The target was the putative esterase HI_1161 from Eubacteriales.

Target sequence: MDSCSKRGMSDGELVRGFNELHYSNGGEPMFDKYNGISIVAAGDGWAEGELEVSRHSLNPHGIVHGGALAALADTVGGAATFAAYRRGCVTVNYSMNFLRPAWGSNRKIRCRAQAVKLGRTLSVFGMSLTDDEGMEVASGNFTFYITGWMKSEEEKEPGAI

Starting minibinder sequence: PRLEFTADDVIEYFRRIREKIQEAAAANGGTLTLPEVIEIMDEQSDKFWDEFDAKDEEARRRQ

Folding the sequences together gives this model.
């Protein structure tokens, strides 16, 4: 983290780069872009993103699909992890509570990820998802594995001899 | 002035990882285990930042 922060990267460049990587080699939108998901801002220990609501986001009742909300949170958590560690990650697990209907009449659903724990190999982010009115429609906790960032010769795993 | 890390660098970072994963999967019959993927990500991450840091150090020496 310290060496990455000394490299002169602005949060704006991080956001632009992260949003652009979600295209295939042929320029076709991958999952996140296909579903209207983008990163809006990122900083130390947090990130924000949006899902642009369309008919493709909805369940048959006209409510934003719980899976779409989970995908938004996963993307934002991944961006927040890269912002903190400057390394890629994989999602380990998550849980979410769907608190209010995210009606299809909304223009966007917003997500903020805030660090709960920035560990050596695991990051944990709390997620808050809000509708156009600012009402929280979902909350969650996501755990990510950071690839090799904090391992060192000085560091030993618990129980190692 | 230090070397700037740009949006293109973020893209390149993830592109290297994707390409290496695809190459390794092709060599292994189309699939990899999760530990194999993680090892590739770790190796490519280390290489990327080592290269970036070396360029940054050289640029500072020229000032």
């Amino acid at each position: 983290m310290d060496s990455c922060s000394k490299r002169g990267m602005s949060d704006g460049e991080l956001v632009r780069g992260f949003n652009e990587l979600h295209y295939s080699n042929g320029g076709e939108p991958m999952f996140d872009k296909y579903n209207g998901i983008s990163i809006v801002a990122a900083g130390d220990g947090w990130a924000e993103g949006e899902l642009e609501v369309s008919r493709h986001s909805l369940n048959p009742h006209g409510i934003v699909h719980g899976g779409a909300l989970a995908a938004l949170a996963d993307t934002v958590g991944g961006a927040a992890t890269f912002a903190a560690y400057r390394r890629g990650c994989v999602t380990v697990n998550y849980s979410m509570n769907f608190l209010r209907p995210a009606w299809g009449s909304n223009r966007k659903i917003r997500c903020r990820a805030q660090a709960v724990k920035l560990g050596r190999t695991l990051s944990v982010f709390g997620m808050s998802l809000t509708d156009d009115e600012g009402m929280e429609v979902a909350s969650g906790n996501f755990t990510f594995y950071i690839t090799g960032w904090m391992k060192s010769e000085e560091e030993k795993e618990p129980g190692a001899i | 002035p230090r070397l700037e890390f740009t949006a293109d660098d973020v893209i390149e970072y993830f592109r290297r990882i994707r390409e290496k994963i695809q190459e390794a999967a092709a060599a292994n019959g189309g699939t990899l285990t999760l530990p194999e993927v993680i090892e590739i990500m770790d190796e490519q991450s280390d290489k990327f930042w080592d290269e970036f840091d070396a360029k940054d150090e050289e640029a500072r020496r020229r000032q």

Every structure, and every gain, loss or lack of change in binding, was computed rather than measured.

Trial 1 combined V10L, F14G, R18W and M41T, and was predicted to impair binding. In the binder's first helix, V10 had rested on target L14 and G17, and F14 on target F18, L21 and F82. The variant could not be placed reliably, but glycine removed a ring from that hydrophobic patch, a plausible cost.

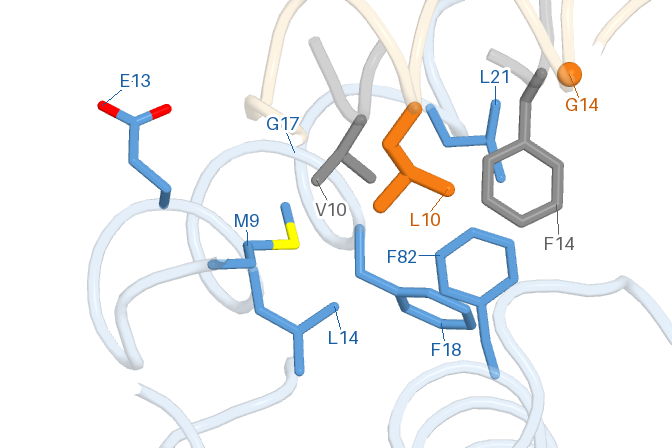
V10L and F14G near target L14, F18, L21 and F82, with old side chains gray, new ones orange and target residues blue. Throughout, dashed lines are the polar contacts of just the one model drawn; the text counts only contacts that most of the models share.

R2E, E4D and I38K, in trial 2, were disfavored by the calculation, with no dependable pose. Binder R2, in the N-terminal loop, had lain along target K6, R7 and G8, hydrogen-bonding to the K6 backbone. A glutamate side chain could not donate that bond. The starting design remained the baseline.

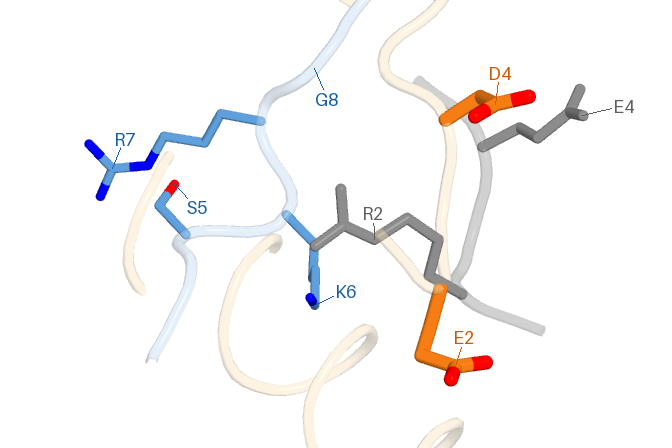
R2E and E4D beside target K6, R7 and G8.

Trial 3 made V10M, E43K and F52W, which were predicted to improve binding. Binder M10 kept valine's contacts with target L14 and G17 and also reached M9, F18 and F82. In the binder's second helix, K43 made no lasting contact, and W52 lay against target R7 as phenylalanine had. A long, flexible side chain filling the hydrophobic patch seemed the likeliest explanation, though it was not tested alone. All three edits entered the baseline.

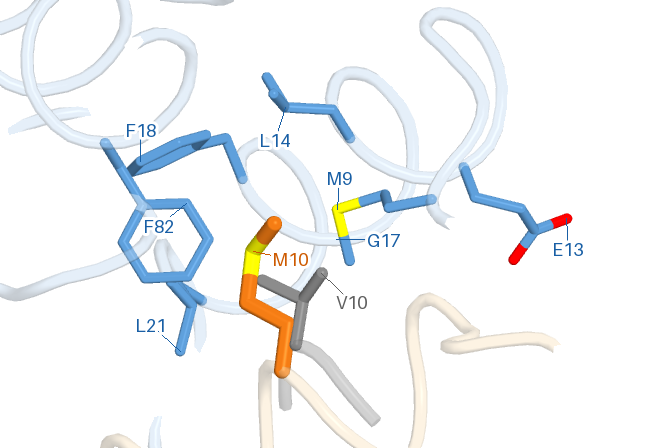
V10M among target M9, L14, G17, F18 and F82.

With A7E, D42T, S45N and W49E, trial 4 was far less likely to bind, by the model, and no clear complex emerged. Binder D42 had formed a salt bridge with target R87, while W49 had packed against target R7 and R86. Glutamate might seem a natural partner for arginines, but they may have needed a flat ring to lie against.

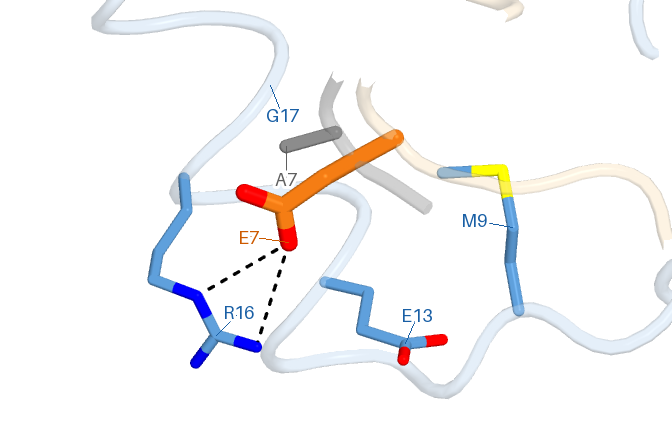
A7E near target E13, R16 and G17.

The calculation strongly disfavored R2K, A7E, I11R and D42E in trial 5. Binder A7 had hydrogen-bonded through its backbone to target E13, so glutamate there risked repulsion. Binder I11 had touched target E20 and L21, where arginine offered a complementary charge but a poorer hydrophobic surface. Without a trustworthy pose, both ideas remained inferences.

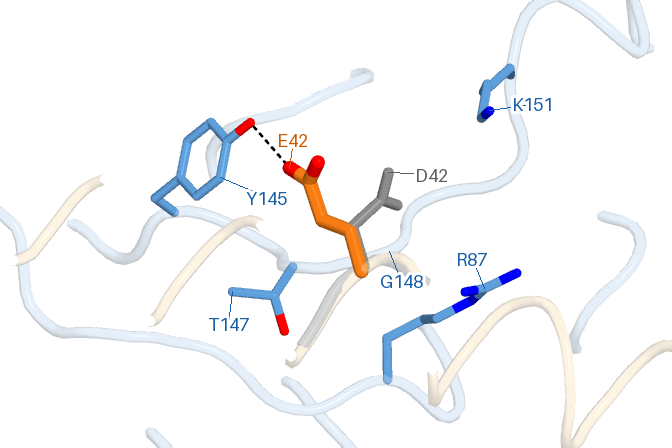
D42E near target R87, Y145, T147 and G148.

Trial 6 introduced F5N, I11F and D53E, and was predicted to impair binding severely. The binder's loop had laid F5 on target M9, and its D53 had paired with target R7. The new contacts were uncertain, but asparagine probably sacrificed nonpolar packing, and a ring at binder position 11 may have crowded target L21.

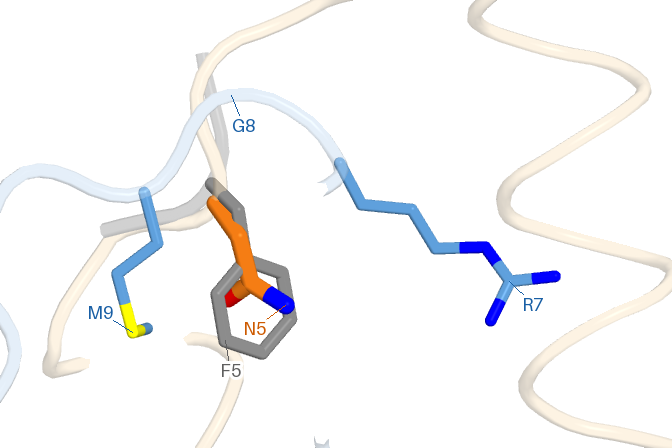
F5N, overlaid on the earlier design's pose, beside target R7, G8 and M9.

L3T, M10F and Y13T made trial 7 much less likely to bind, by the model, and left its placement unresolved. Binder Y13 had packed against target F82 and R87 and hydrogen-bonded to the G88 backbone. Threonine kept a hydroxyl but presumably lacked the reach, while a rigid ring at binder position 10 may not have fitted where methionine could bend.

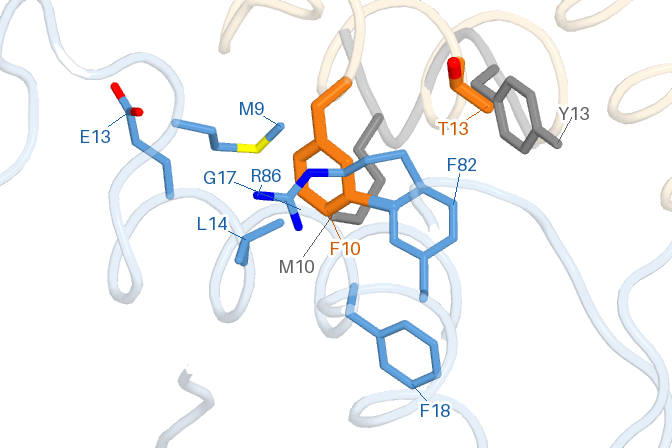
M10F and Y13T near target L14, F18, F82 and R86.

In trial 8, F5Y, M10R and M41L were heavily disfavored by the calculation, which found no convincing pose. Arginine would have carried a charge into the hydrophobic patch. Binder M41 had stretched across target G88, C89, V90 and T147, a surface that branched leucine might have followed less well.

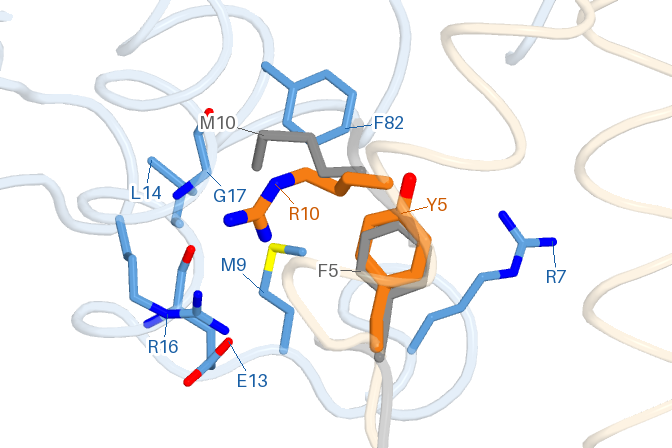
M10R and F5Y, overlaid on the earlier design's pose, near target R7, M9, L14 and F82.

Trial 9, with M10I, M41E and W52F, was predicted to impair binding greatly. No reliable complex formed in the model. Phenylalanine at binder position 52 had already packed on target R7 in the starting design, so suspicion fell more on the lost methionines, one replaced by a shorter, branched residue and the other by an acid facing uncharged neighbors.

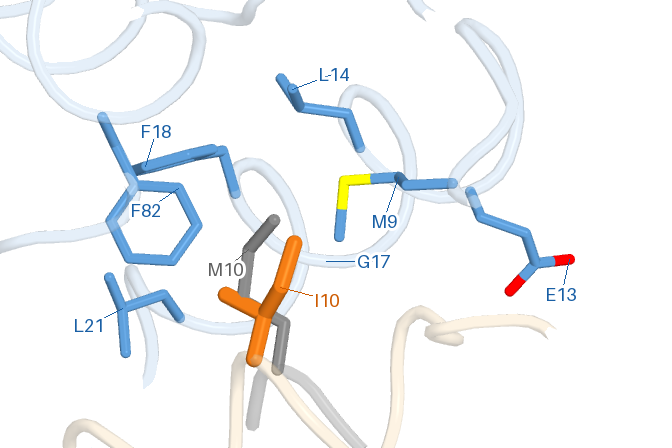
M10I among target M9, L14, F18 and F82.

E4K, F5M, I11V and W49Y, in trial 10, were favored by the calculation and joined the baseline. Lysine removed a negative charge that had sat near target E13. Binder M5 kept the packing on target M9 and added R7, and its backbone hydrogen bond moved from target G8 to R7. Binder V11 and Y49 preserved their predecessors' contacts, including the bond from position 49 to the target R86 backbone. Less repulsion and a better-seated loop may both have helped.

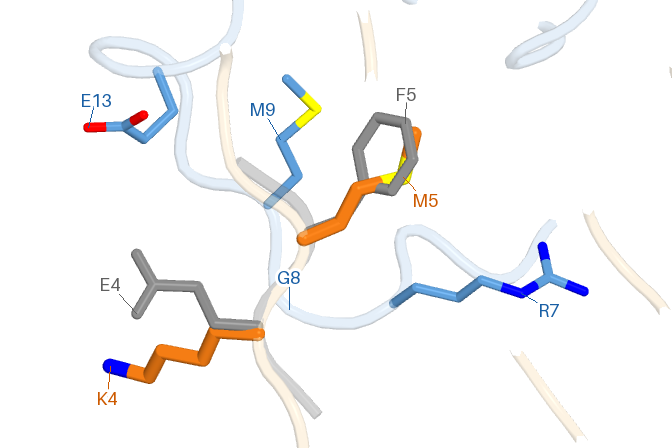
F5M and E4K beside target R7, G8, M9 and E13.

Trial 11 brought R18S, I21V and V37A, and was more likely to bind, by the model. None of these smaller side chains touched the target steadily. Elsewhere, binder F14 gained target F18 and binder D42 gained a hydrogen bond to target Y145, while binder I38 and M41 lost packing along target G88 to V90. The helices may have settled differently, an indirect explanation at best. These edits were carried forward.

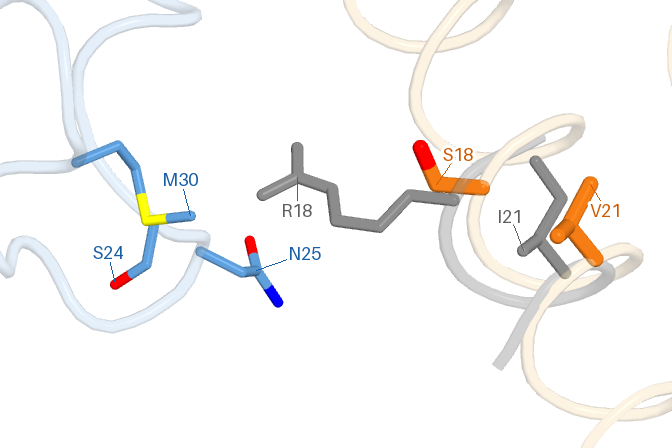
R18S and I21V near target S24, N25 and M30.

For K4E, Y13E and D46H, trial 12, the prediction was sharply impaired binding with no settled pose. The edits removed the binder Y13 ring from target F82, R87 and G88, took away the acid that paired with R87, and restored a negative charge where one had earlier sat near target E13. Any of these could have contributed.

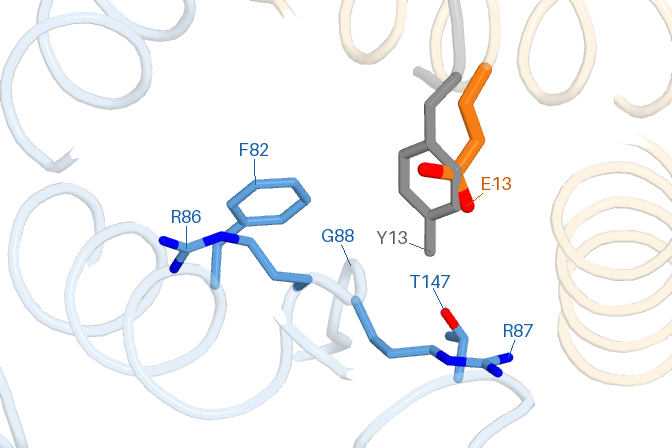
Y13E, overlaid on the earlier design's pose, near target F82, R87 and G88.

Trial 13 made R2S, E12D, L34M and A59F, and was predicted to improve binding. None of these positions held a steady contact before or after, and binder F14 lost its packing on target F18, so the contacts did not explain the gain. This variant became the baseline.

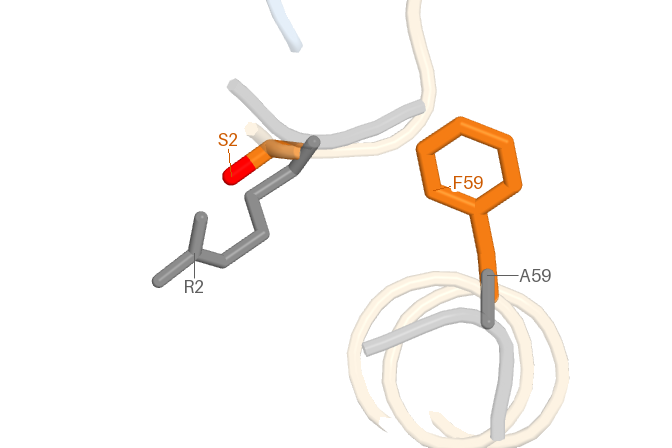
R2S and A59F, with no target residue close enough to be drawn.

M5F, E19Q, D42N and D46N left predicted binding about the same in trial 14. Binder F5 reproduced methionine's loop contacts. Binder N42 kept the hydrogen bonds to target Y145 and the G148 backbone, and N46 replaced the salt bridge to target R87 with a hydrogen bond. Size and hydrogen bonding thus seemed to matter more here than charge. The edits were not kept.

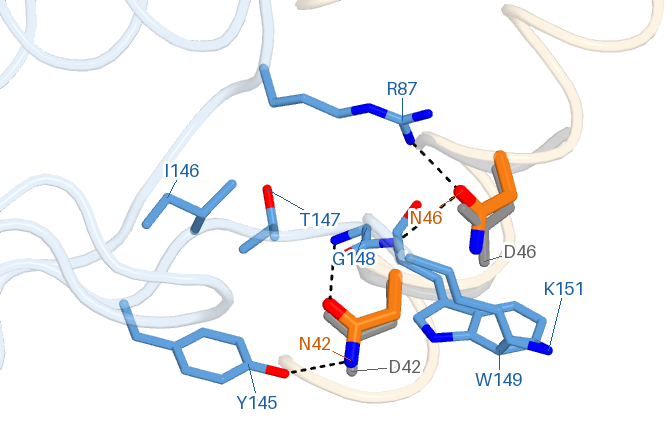
D42N and D46N near target R87, Y145, T147 and G148.

Trial 15 combined M10Y, V11A, F14Y and D46N, and the calculation strongly disfavored it. Binder Y10 found a hydrogen bond to target R86 but gave up M9, G17 and F18. Binder Y14 shifted from target L21 toward F18 and H22, A11 lost target E20, and binder M5 lost its hold on target R7 and M9. The bulky, more polar tyrosines may have displaced the first helix and the loop with it. D46N, tolerated in trial 14, was a weaker suspect.

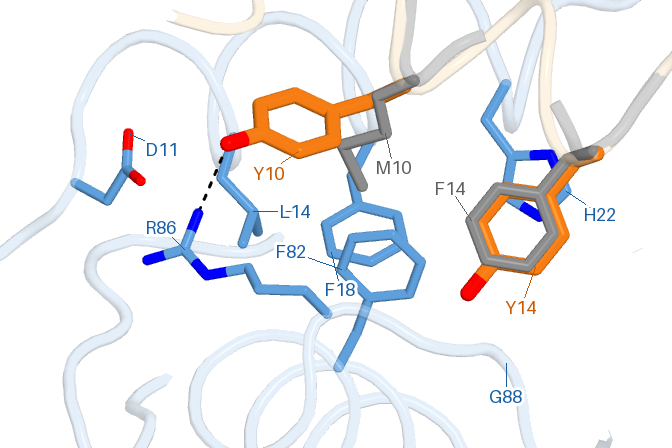
M10Y and F14Y among target L14, F18, H22, F82 and R86.

By the model, L3A, M10E, F14H and Y49S made trial 16 far less likely to bind. Its position on the target was undetermined. Binder M10 and F14 had both covered target F82, and charged or polar replacements would have been costly to bury there. Serine also removed the ring that had lain against target R7, R86 and R87.

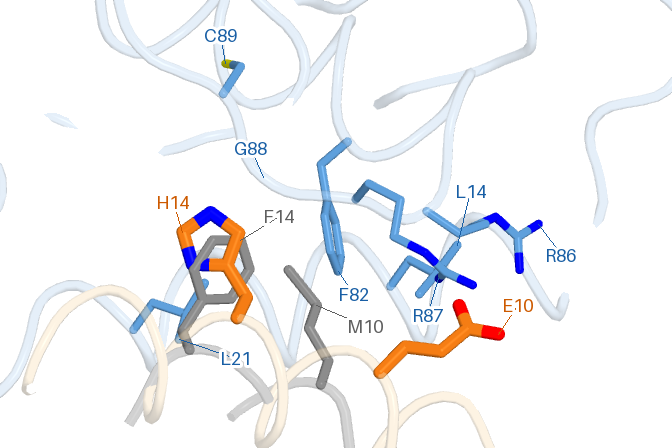
M10E and F14H near target L14, L21, F82 and G88.

Trial 17 carried A7F, M10L, F14Q and R15Q, which were predicted to impair binding badly and gave no credible pose. Binder A7 had sat against target E13 and R16, perhaps leaving no room for a ring, and binder R15 had hydrogen-bonded to target N25 and the Y23 backbone. Leucine's shorter reach and glutamine's polarity at position 14 probably also left the hydrophobic patch poorly covered.

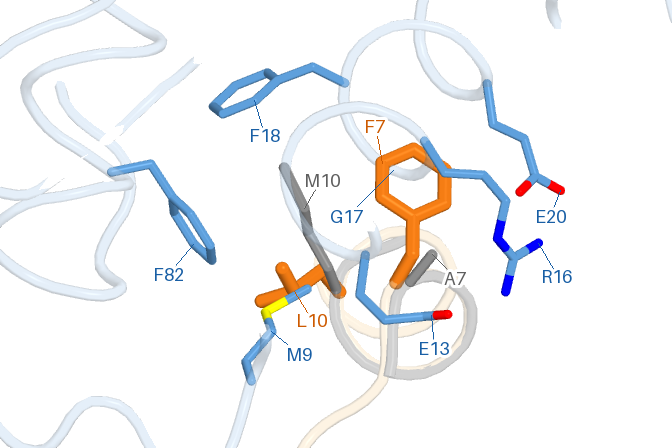
M10L and A7F, overlaid on the earlier design's pose, near target E13, R16, F18 and F82.

M10I, V11I and S18R, in trial 18, were strongly disfavored by the calculation. Binder I10 retained target L14, F18 and F82 but lost M9 and G17, and binder I11 exchanged target L21 for G17. Binder M5 left target R7 and M9 for F82, losing its backbone hydrogen bond. Since binder I11 and R18 had both appeared in earlier baselines, M10I was the likelier cause, suggesting that shape mattered there as well as hydrophobicity.

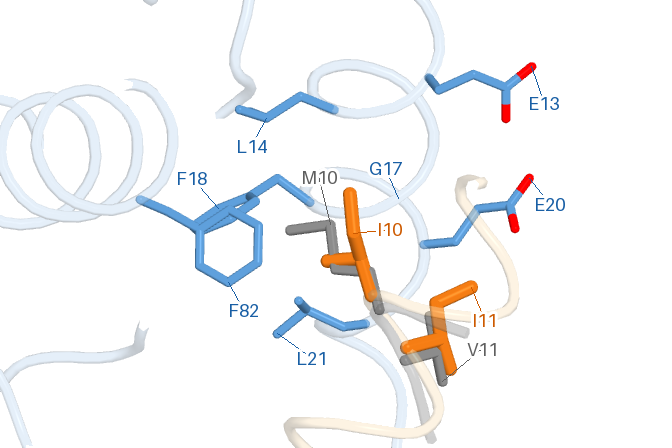
M10I and V11I near target L14, G17, E20, L21 and F82.

With D8W, Y13T and D42Y, trial 19 was much less likely to bind, by the model, and could not be positioned with confidence. Removing binder D8 might have eased repulsion from target E20. Any such benefit was apparently outweighed, perhaps by the loss of the binder Y13 ring or by tyrosine's bulk where aspartate had fitted against target Y145 and G148.

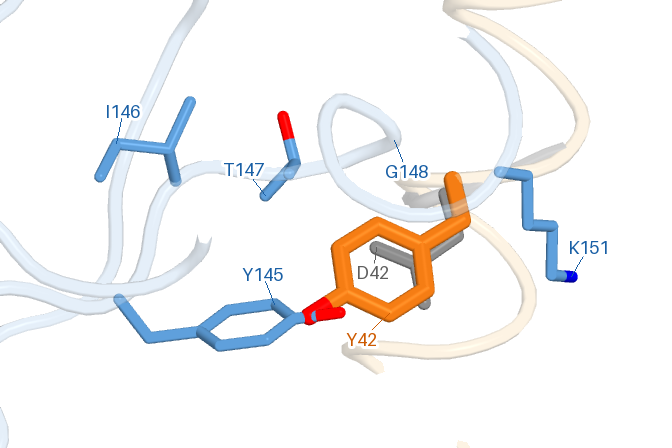
D42Y, overlaid on the earlier design's pose, beside target Y145, T147 and G148.

The best design overall came from trial 13, and by the model it was far more likely to bind than the start. It had a confidently predicted interface and carried R2S, E4K, F5M, V10M, I11V, E12D, R18S, I21V, L34M, V37A, E43K, W49Y, F52W and A59F.

Final sequence: PSLKMTADDMVDYFRRISEKVQEAAAANGGTLTMPEAIEIMDKQSDKFYDEWDAKDEEFRRRQ

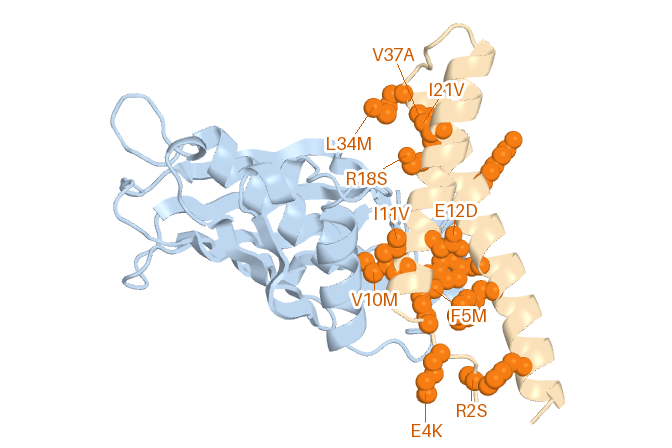
The final complex, with the target pale blue, the binder pale orange and side chains that differ from the start as orange spheres.

Because edits always came in groups, the preferences at single positions were inferred. Above all, the predictions favored a first helix that covered the target's hydrophobic patch of L14, F18, L21 and F82. That meant flexible methionine at binder position 10, phenylalanine at 14, a modest aliphatic residue such as valine at 11, and small alanine at 7, with tyrosine at 13 reaching the target G88 backbone. In the binder's loop, methionine or phenylalanine at 5 suited target R7 and M9, and lysine at 4 avoided a like charge near target E13.

Along the second helix, the predictions favored methionine at 41 against target T147, and aspartate or asparagine at 42 and 46 for hydrogen bonds around target R87, Y145 and G148. Tyrosine or tryptophan at 49 lay against the target's arginines, and an aromatic residue at 52 and aspartate at 53 met target R7. The predictions disfavored designs that replaced binder M10 with charged, aromatic or branched residues, stripped the rings from 13 or 49, made 14 more polar, or added bulk at 7 or 42.